Tuning a minibinder against a WXG100 family protein

The target, a WXG100 family type VII secretion target from Nonomuraea, possibly a single domain of it: MGEFVGIDPHGADQLLRQMEASKDILGRTRHGLEAAIAEAGASWTGQQGVSAMHRSWAFLDDTQRDLKWRIDTLKQMVPSSGNGLLSGVFTFASETEAARQGKADATGITGALKQHEIETSVESWRKVTAATAATKAKLNDPAYAAALLASLGPDRFRALFLHWMRDFRPNCSRRGRRHLVR

The starting design, a 92-residue minibinder: MNPNRKYTEKELKEELAIYEKVFAAIQASKDPRKAYRQAEKLMFTVLDTIENNMDVLEKNPALYTRAGLLGLRIMLHYGDLYKEVEAMEAAE

Co-folded model of the target and the binder:
Amino acid sequence: MGEFVGIDPHGADQLLRQMEASKDILGRTRHGLEAAIAEAGASWTGQQGVSAMHRSWAFLDDTQRDLKWRIDTLKQMVPSSGNGLLSGVFTFASETEAARQGKADATGITGALKQHEIETSVESWRKVTAATAATKAKLNDPAYAAALLASLGPDRFRALFLHWMRDFRPNCSRRGRRHLVR
Amino acid sequence: MNPNRKYTEKELKEELAIYEKVFAAIQASKDPRKAYRQAEKLMFTVLDTIENNMDVLEKNPALYTRAGLLGLRIMLHYGDLYKEVEAMEAAE
């Protein structure tokens, strides 16, 4: 469900302002048309135009809220020294779901680490590696990352690093000497 | 850069910014063998910095998340580089 989004924040802010101005025009025009219909009497069929204007306003309002949420989310993802372009991948429908998934994945990694500490097998090693690799596509979401790392805690985070870096990666078919060459 | 040093919060932010720049250079590298070695060194540097400064990091969850995220991204990239170097050496 990931979606890459890149936004020019200057252009996006201008678009949000234009959407607000357009909503204002639609709202005033709708009220003006309603007043004209009321003066002309109840049997006039201009009600379809009023309804169309309301639907247009609602569409702009929905679209404006979605764009604002995406801009606000991307601002949280972009480093403070960025080049003015906001970009990121939207994986989750909400901040709450992102945090829930981060906690769930941390629980999975913790469980895999504990099992590997007991078994010390290639299969248990693969499970730690797979659980860790599964985080890769989600790490650009700041709520996911914060929940993941907070739920792991420093001890398990250190254990994960040591696991990943140790020569206990025997299923990778590499010897330590190749790591030292070049 | 001194991974065994205890830092203030401000110094940690500055140090992490340096690590992030180094990682960006590793990601941009056209030499997988060199990048692999550099990623390994940086990964241990980040780990040591986190471990030696947990007293500061536990008081600043956002900074802890930033440091941990950097470490996790280095770790994942290191695994990709390992596979790339393996494939290159098998073809030689």
């Amino acid at each position: 469900m990931g979606e890459f989004v890149g936004i020019d924040p200057h252009g996006a802010d201008q678009l949000l302002r234009q959407m607000e101005a357009s909503k204002d025009i639609l709202g005033r025009t709708r009220h003006g048309l309603e007043a004209a219909i009321a003066e002309a009497g109840a049997s006039w069929t201009g009600q379809q135009g009023v309804s169309a204007m309301h639907r247009s306003w609602a569409f702009l309002d929905d679209t404006q809220r979605d764009l604002k949420w995406r801009i606000d989310t991307l601002k949280q993802m972009v480093p403070s020294s960025g080049n003015g372009l906001l970009s990121g991948v939207f994986t989750f429908a909400s901040e709450t779901e992102a945090a829930r998934q981060g906690k769930a994945d941390a629980t999975g990694i913790t469980g895999a680490l504990k099992q590997h500490e007991i078994e010390t097998s290639v299969e248990s090693w693969r499970k730690v590696t797979a659980a860790t690799a599964a985080t890769k596509a989600k790490l650009n979401d700041p709520a996911y990352a914060a929940a993941l790392l907070a739920s792991l805690g420093p001890d398990r985070f250190r254990a994960l690093f040591l696991h990943w870096m140790r020569d206990f990666r025997p299923n990778c078919s590499r010897r330590g000497r190749r790591h030292l060459v070049r | 850069m001194n991974p065994n040093r205890k830092y203030t919060e401000k110094e940690l932010k500055e140090e992490l910014a340096i690590y992030e720049k180094v990682f960006a250079a590793i990601q941009a590298s056209k030499d997988p063998r060199k990048a692999y070695r550099q990623a390994e060194k940086l990964m241990f540097t980040v780990l040591d910095t986190i471990e030696n400064n947990m007293d500061v990091l536990e008081k600043n969850p956002a900074l802890y998340t930033r440091a941990g995220l950097l470490g996790l991204r280095i770790m994942l990239h290191y695994g990709d580089l390992y596979k790339e170097v393996e494939a290159m050496e098998a073809a030689e």

The site was a mostly helical stretch of the target, with hydrophobic residues such as Leu139, Leu149, Phe157, Phe161, Trp164 and Met165 flanked by the positively charged Lys136 and Arg158. The binder met it with its second and third helices. All structures and binding effects described here came from a prediction model, and none from a laboratory test.

The first mutant paired L72M with M75F on the third helix and came out far behind the starting design in the prediction. Met72 kept the leucine's contact with target Leu139 and added Phe157. Phe75 reached target Trp125 and Thr132 but lost the hydrogen bond from its backbone to Trp164. The binder settled differently, bringing its Glu51 near the like-charged target Asp155. Extra bulk may have displaced it, though neither swap could be blamed alone.

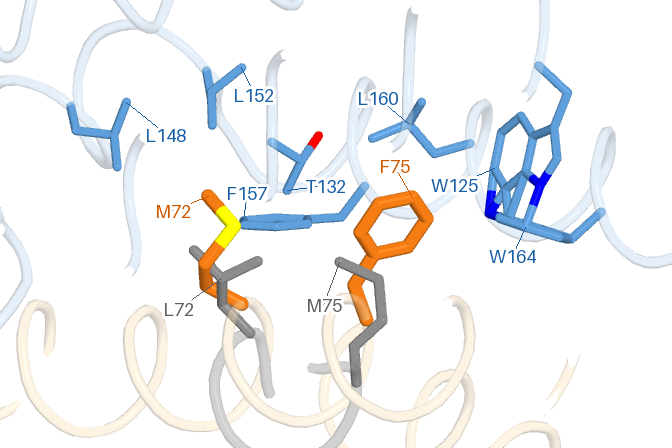
M75F and L72M near target Trp125, Phe157 and Trp164, with old side chains gray, new ones orange and target residues blue. The close-ups each come from a single predicted structure, whose polar contacts are dashed; the text follows the consensus of the predictions, so the two can differ.

E86G, farther along that helix, came out level with the start and was not kept. Neither glutamate nor glycine touched the target consistently, so the side chain appeared dispensable.

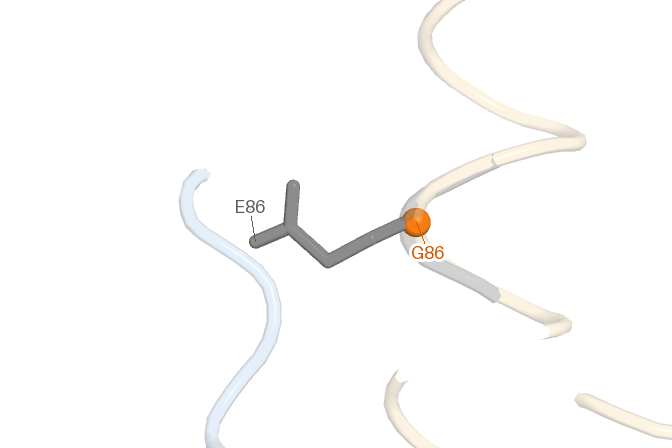
E86G, with the old binder overlaid on the new pose and no target residue near enough to draw.

With F44Y on the second helix, the design came out ahead in the prediction and became the running best. Tyrosine lay against target Met165 just as phenylalanine had. Its hydroxyl might suit a partly exposed position, but the contacts did not explain the gain.

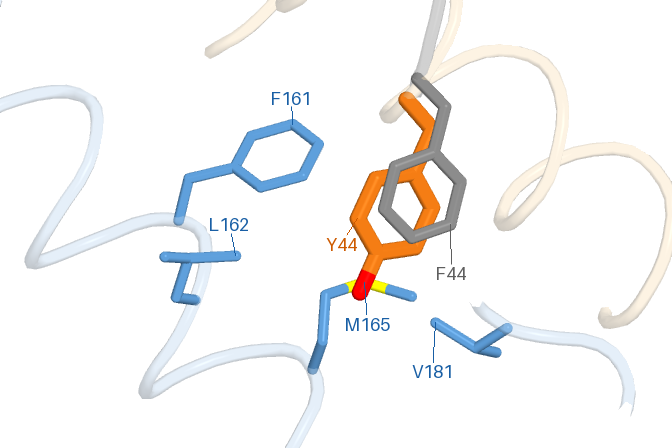
F44Y beside target Phe161, Leu162 and Met165.

M54V with V85L finished even with the running best and was set aside. The shorter Val54 gave up methionine's contact with target Pro154, while position 85 stayed clear of the target. Binder Tyr64 gained a hydrogen bond to the backbone of target Leu149, perhaps offsetting the loss.

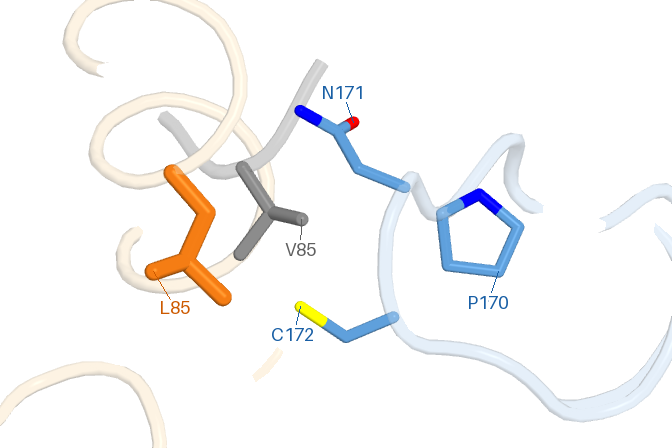
V85L near target Pro170, Asn171 and Cys172.

The mutant carrying D80N and E86I fell far behind in the prediction. On the third helix, Asp80 had formed a salt bridge with target Lys136, which neutral asparagine only grazed. Ile86 brushed target Pro170, and binder Arg73 lost its side-chain contact with target Leu139. The missing charge pair was the likelier cause, although D80N was not tested alone.

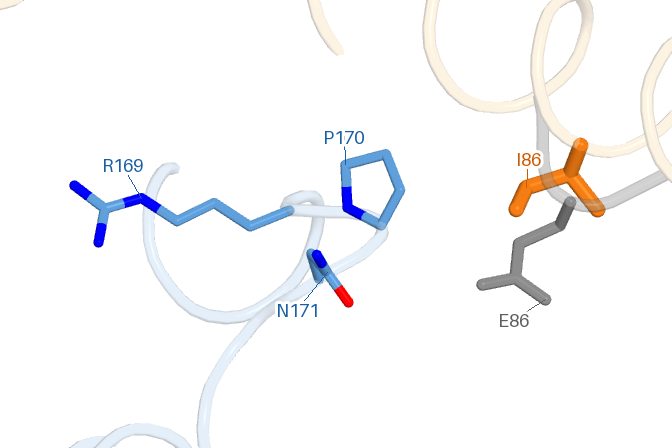
E86I near target Arg169, Pro170 and Asn171.

L72A on its own also came out far behind. Alanine still touched target Leu139, but the binder moved: its Leu69 and Arg73 drew away from Leu139, and Arg73 lost its hydrogen bond to target Asn140. Leucine probably filled a hydrophobic space that kept the third helix seated.

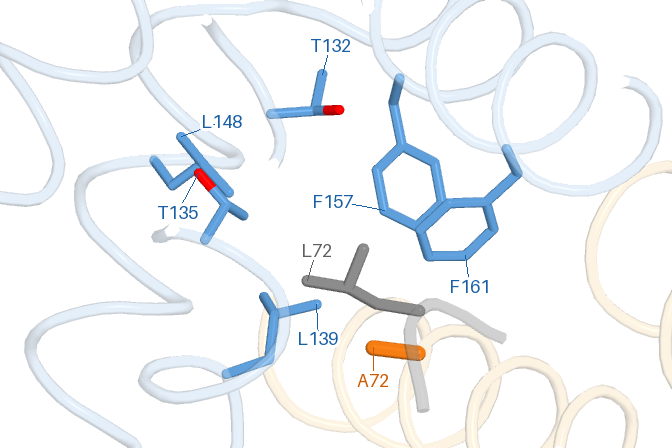
L72A among target Leu139, Leu148, Phe157 and Phe161.

E86K landed behind the running best in the prediction. Like glutamate, lysine had no lasting contact with the target, so the contacts offered no explanation. Since removing the charge had been harmless, adding a positive one near an arginine-rich part of the target may have been the problem.

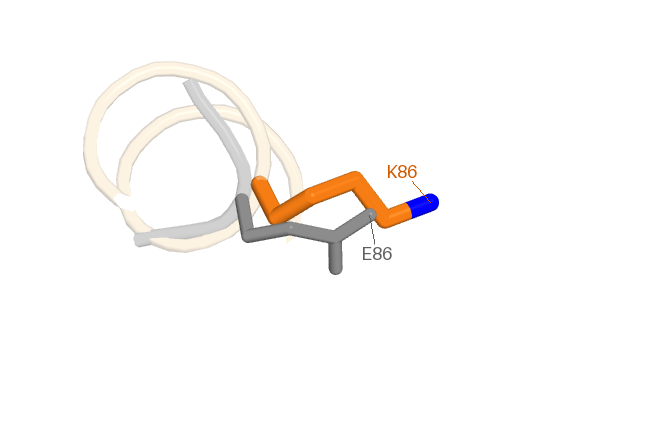
E86K, with the old binder superimposed on the new pose and no target residue within drawing range.

Combining M43A and L47M on the second helix put the design ahead in the prediction, and both swaps joined F44Y in the running best. Ala43 preserved methionine's contacts with target Phe161 and Met165. Leu47 had rested against target Arg158 and Phe161; Met47 lay against Phe157 and Phe161, with a backbone hydrogen bond to Arg158. Binder Asp48 gained a salt bridge to Arg158, and binder Leu72 reached Phe157. A small side chain beside a flexible one plausibly fitted the aromatic rings better, but the credit belonged to the pair.

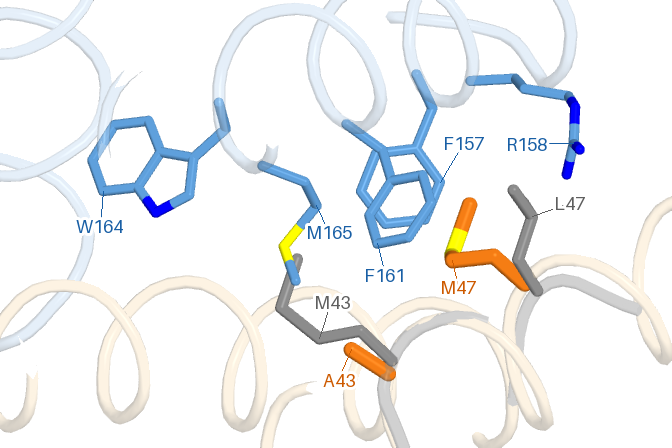
L47M and M43A facing target Phe157, Arg158, Phe161 and Met165.

E40A together with G71R came out level and was not carried forward. Ala40 kept only a trace of glutamate's contact with target Met165. On the third helix, Arg71 lay along target Phe157 and Phe161, where glycine had hardly reached Phe157. Meanwhile binder Met47 lost Phe157, and the new bonds to target Arg158 disappeared, suggesting an even trade.

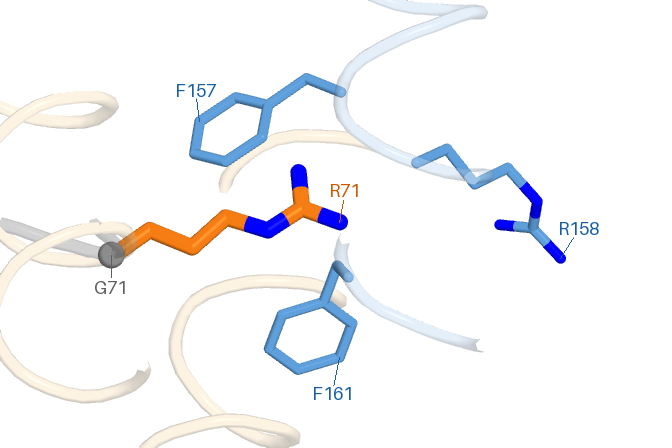
G71R beside target Phe157, Arg158 and Phe161.

The prediction for Y44D with E51S was also a tie, leaving the running best unchanged. Tyr44 by then touched target Phe161 as well as Met165, and aspartate exchanged both for a salt bridge with target Arg169. Ser51 replaced glutamate's salt bridge to target Arg158 with a hydrogen bond. This side of the second helix seemed able to use either nonpolar contact or charge pairing.

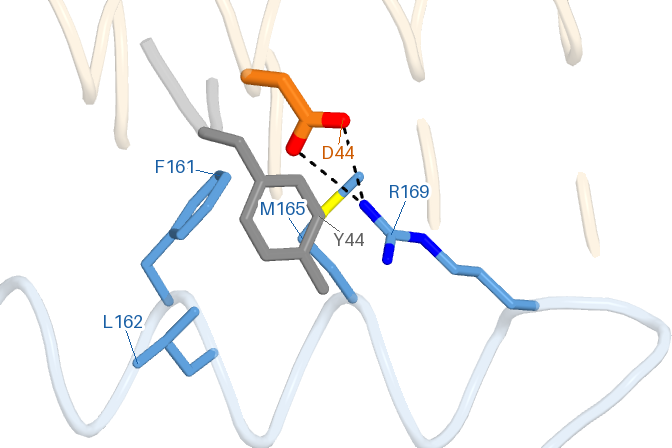
Y44D near target Phe161, Met165 and Arg169.

E51I plus L76M came out neither ahead nor behind and was dropped. Ile51 still leaned on target Arg158 but could not pair with its charge, and binder Asp48 lost its bridge too. On the third helix, Met76 retained leucine's contacts with target Thr132, Lys136 and Trp164 and added Leu139. Either the Arg158 bridges mattered little or methionine made up for them.

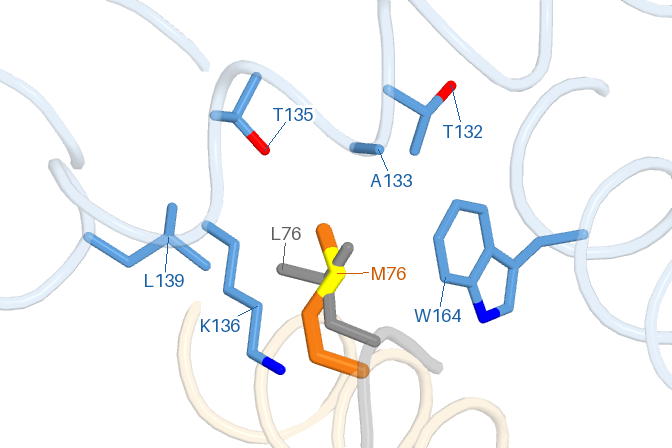
L76M among target Thr132, Lys136, Leu139 and Trp164.

M47D and L69Y together left the design far behind in the prediction. Asp47 formed a salt bridge with target Arg158 but lost Phe157 and placed a charge against Phe161. Leu69 had sat against target Leu139 and Ala145; tyrosine left Leu139, reached target Met77 and Pro142, and hydrogen-bonded to the backbone of Asn140. The binder repositioned, pulling its Glu40 and Ala43 off target Met165. The new polar bonds apparently could not replace the hydrophobic fit, whichever swap cost more.

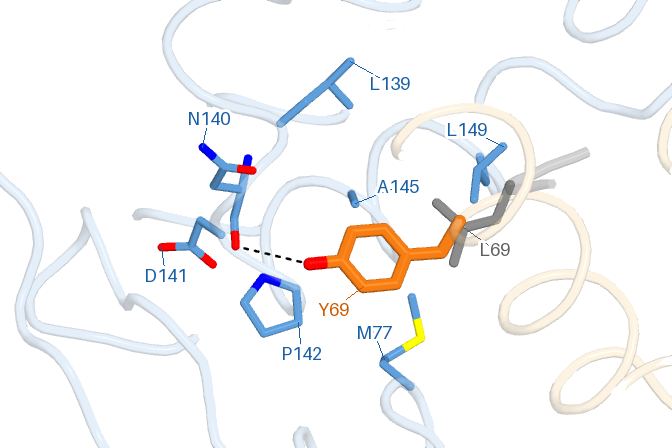
L69Y near target Met77, Leu139, Asn140, Pro142 and Ala145.

The mutant with Y36M and T65W came out far behind as well. On the second helix, Tyr36 had hydrogen-bonded to the backbone of target Phe168 and touched Pro170 and Val181, all of which methionine lost. Binder Tyr78 also lost its bond to that backbone. On the third helix, Thr65 had sat against target Ala145 and Ala146, and tryptophan kept only Ala146. Lost anchoring, excess bulk against a shallow surface, or both could have been responsible.

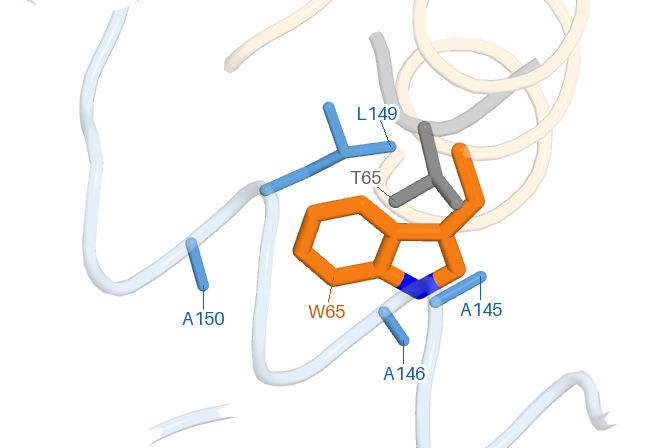
T65W facing target Ala145, Ala146, Leu149 and Ala150.

R33M with L76A trailed the running best in the prediction. Position 33, on the second helix, did not engage the target with either residue. Ala76 kept target Lys136 but fell short of Thr132 and Trp164, and binder Thr65 and Leu69 slipped off target Ala145. Given the earlier tie with methionine there, position 76 probably needed a long nonpolar side chain, though R33M may have contributed.

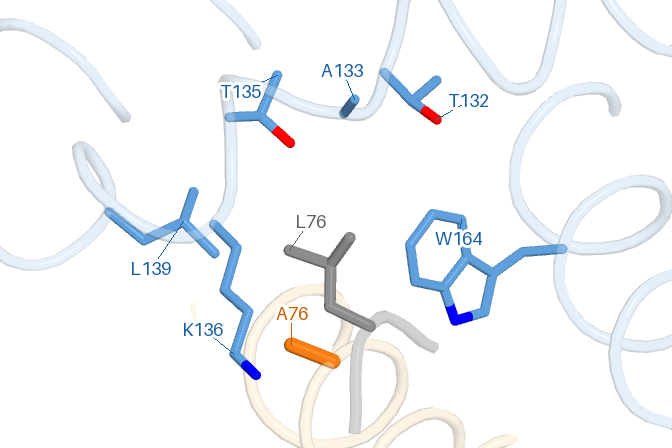
L76A near target Thr132, Lys136 and Trp164.

The single swap L72K came out far behind. Leucine had been lodged against target Leu139 and Phe157, whereas the lysine mutant could not be placed reliably, so its contacts were unknown. Burying a charge among those side chains would be expected to be costly.

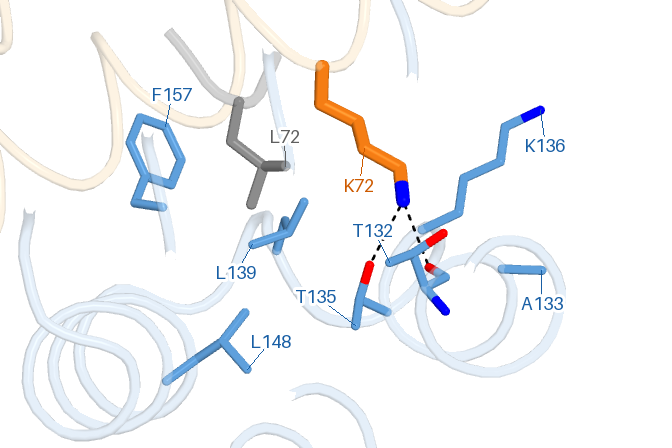
L72K with target Lys136, Leu139, Leu148 and Phe157.

P3G with G68F came out ahead in the prediction and became the running best. Position 3, in a loop, stayed away from the target before and after. Gly68 on the third helix had only skimmed target Leu149 and Phe157, but phenylalanine settled against both and against Pro154, and binder Leu69 also reached Leu149. The bonds from binder Met47 and Asp48 to target Arg158 were lost. Filling a hydrophobic gap was the likely benefit, although G68F was not tested separately.

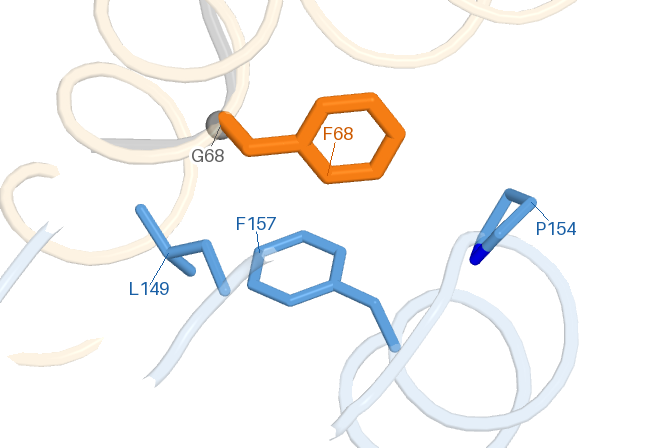
G68F against target Leu149, Pro154 and Phe157.

That mutant was the best overall. Carrying P3G, M43A, F44Y, L47M and G68F, it came out far ahead of the start in the prediction, with a confidently modelled interface.

Its sequence: MNGNRKYTEKELKEELAIYEKVFAAIQASKDPRKAYRQAEKLAYTVMDTIENNMDVLEKNPALYTRAFLLGLRIMLHYGDLYKEVEAMEAAE

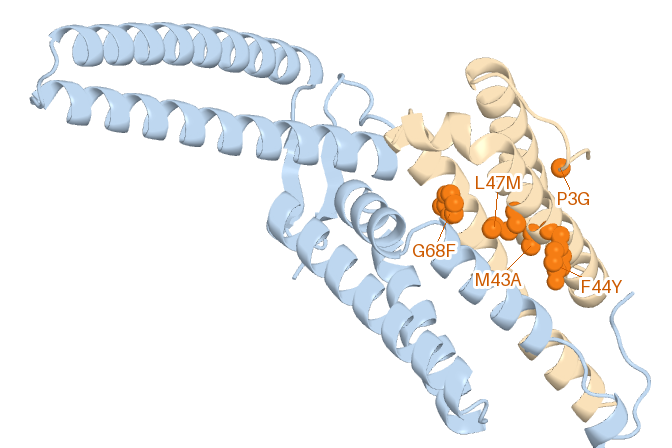
The final complex, with the target pale blue, the binder pale orange and side chains changed from the start as orange spheres.

Overall, the predictions favored a well-fitted hydrophobic core. The clearest requirement was at binder position 72, where leucine met target Leu139 and Phe157 and both alanine and lysine fared badly. Mostly on the evidence of paired swaps, they also favored an aromatic ring at binder position 68 against target Leu149, Pro154 and Phe157, leucine at 69, methionine at 75, and leucine or methionine at 76 by target Trp164. On the second helix, Ala43, Tyr44 and Met47 suited target Phe161 and its neighbors.

Around that core, the favored designs kept binder Asp80 paired with target Lys136, Arg73 bonded to target Asn140, and Tyr36 and Tyr78 bonded to the backbone of target Phe168. Salt bridges to target Arg158 seemed more negotiable. The predictions argued against shrinking 72 or 76, adding charge at 47 or 72, placing lysine at 86, and, less certainly, putting large rings at 65, 69 or 75. Added bulk appeared most useful where a glycine had left hydrophobic target surface uncovered.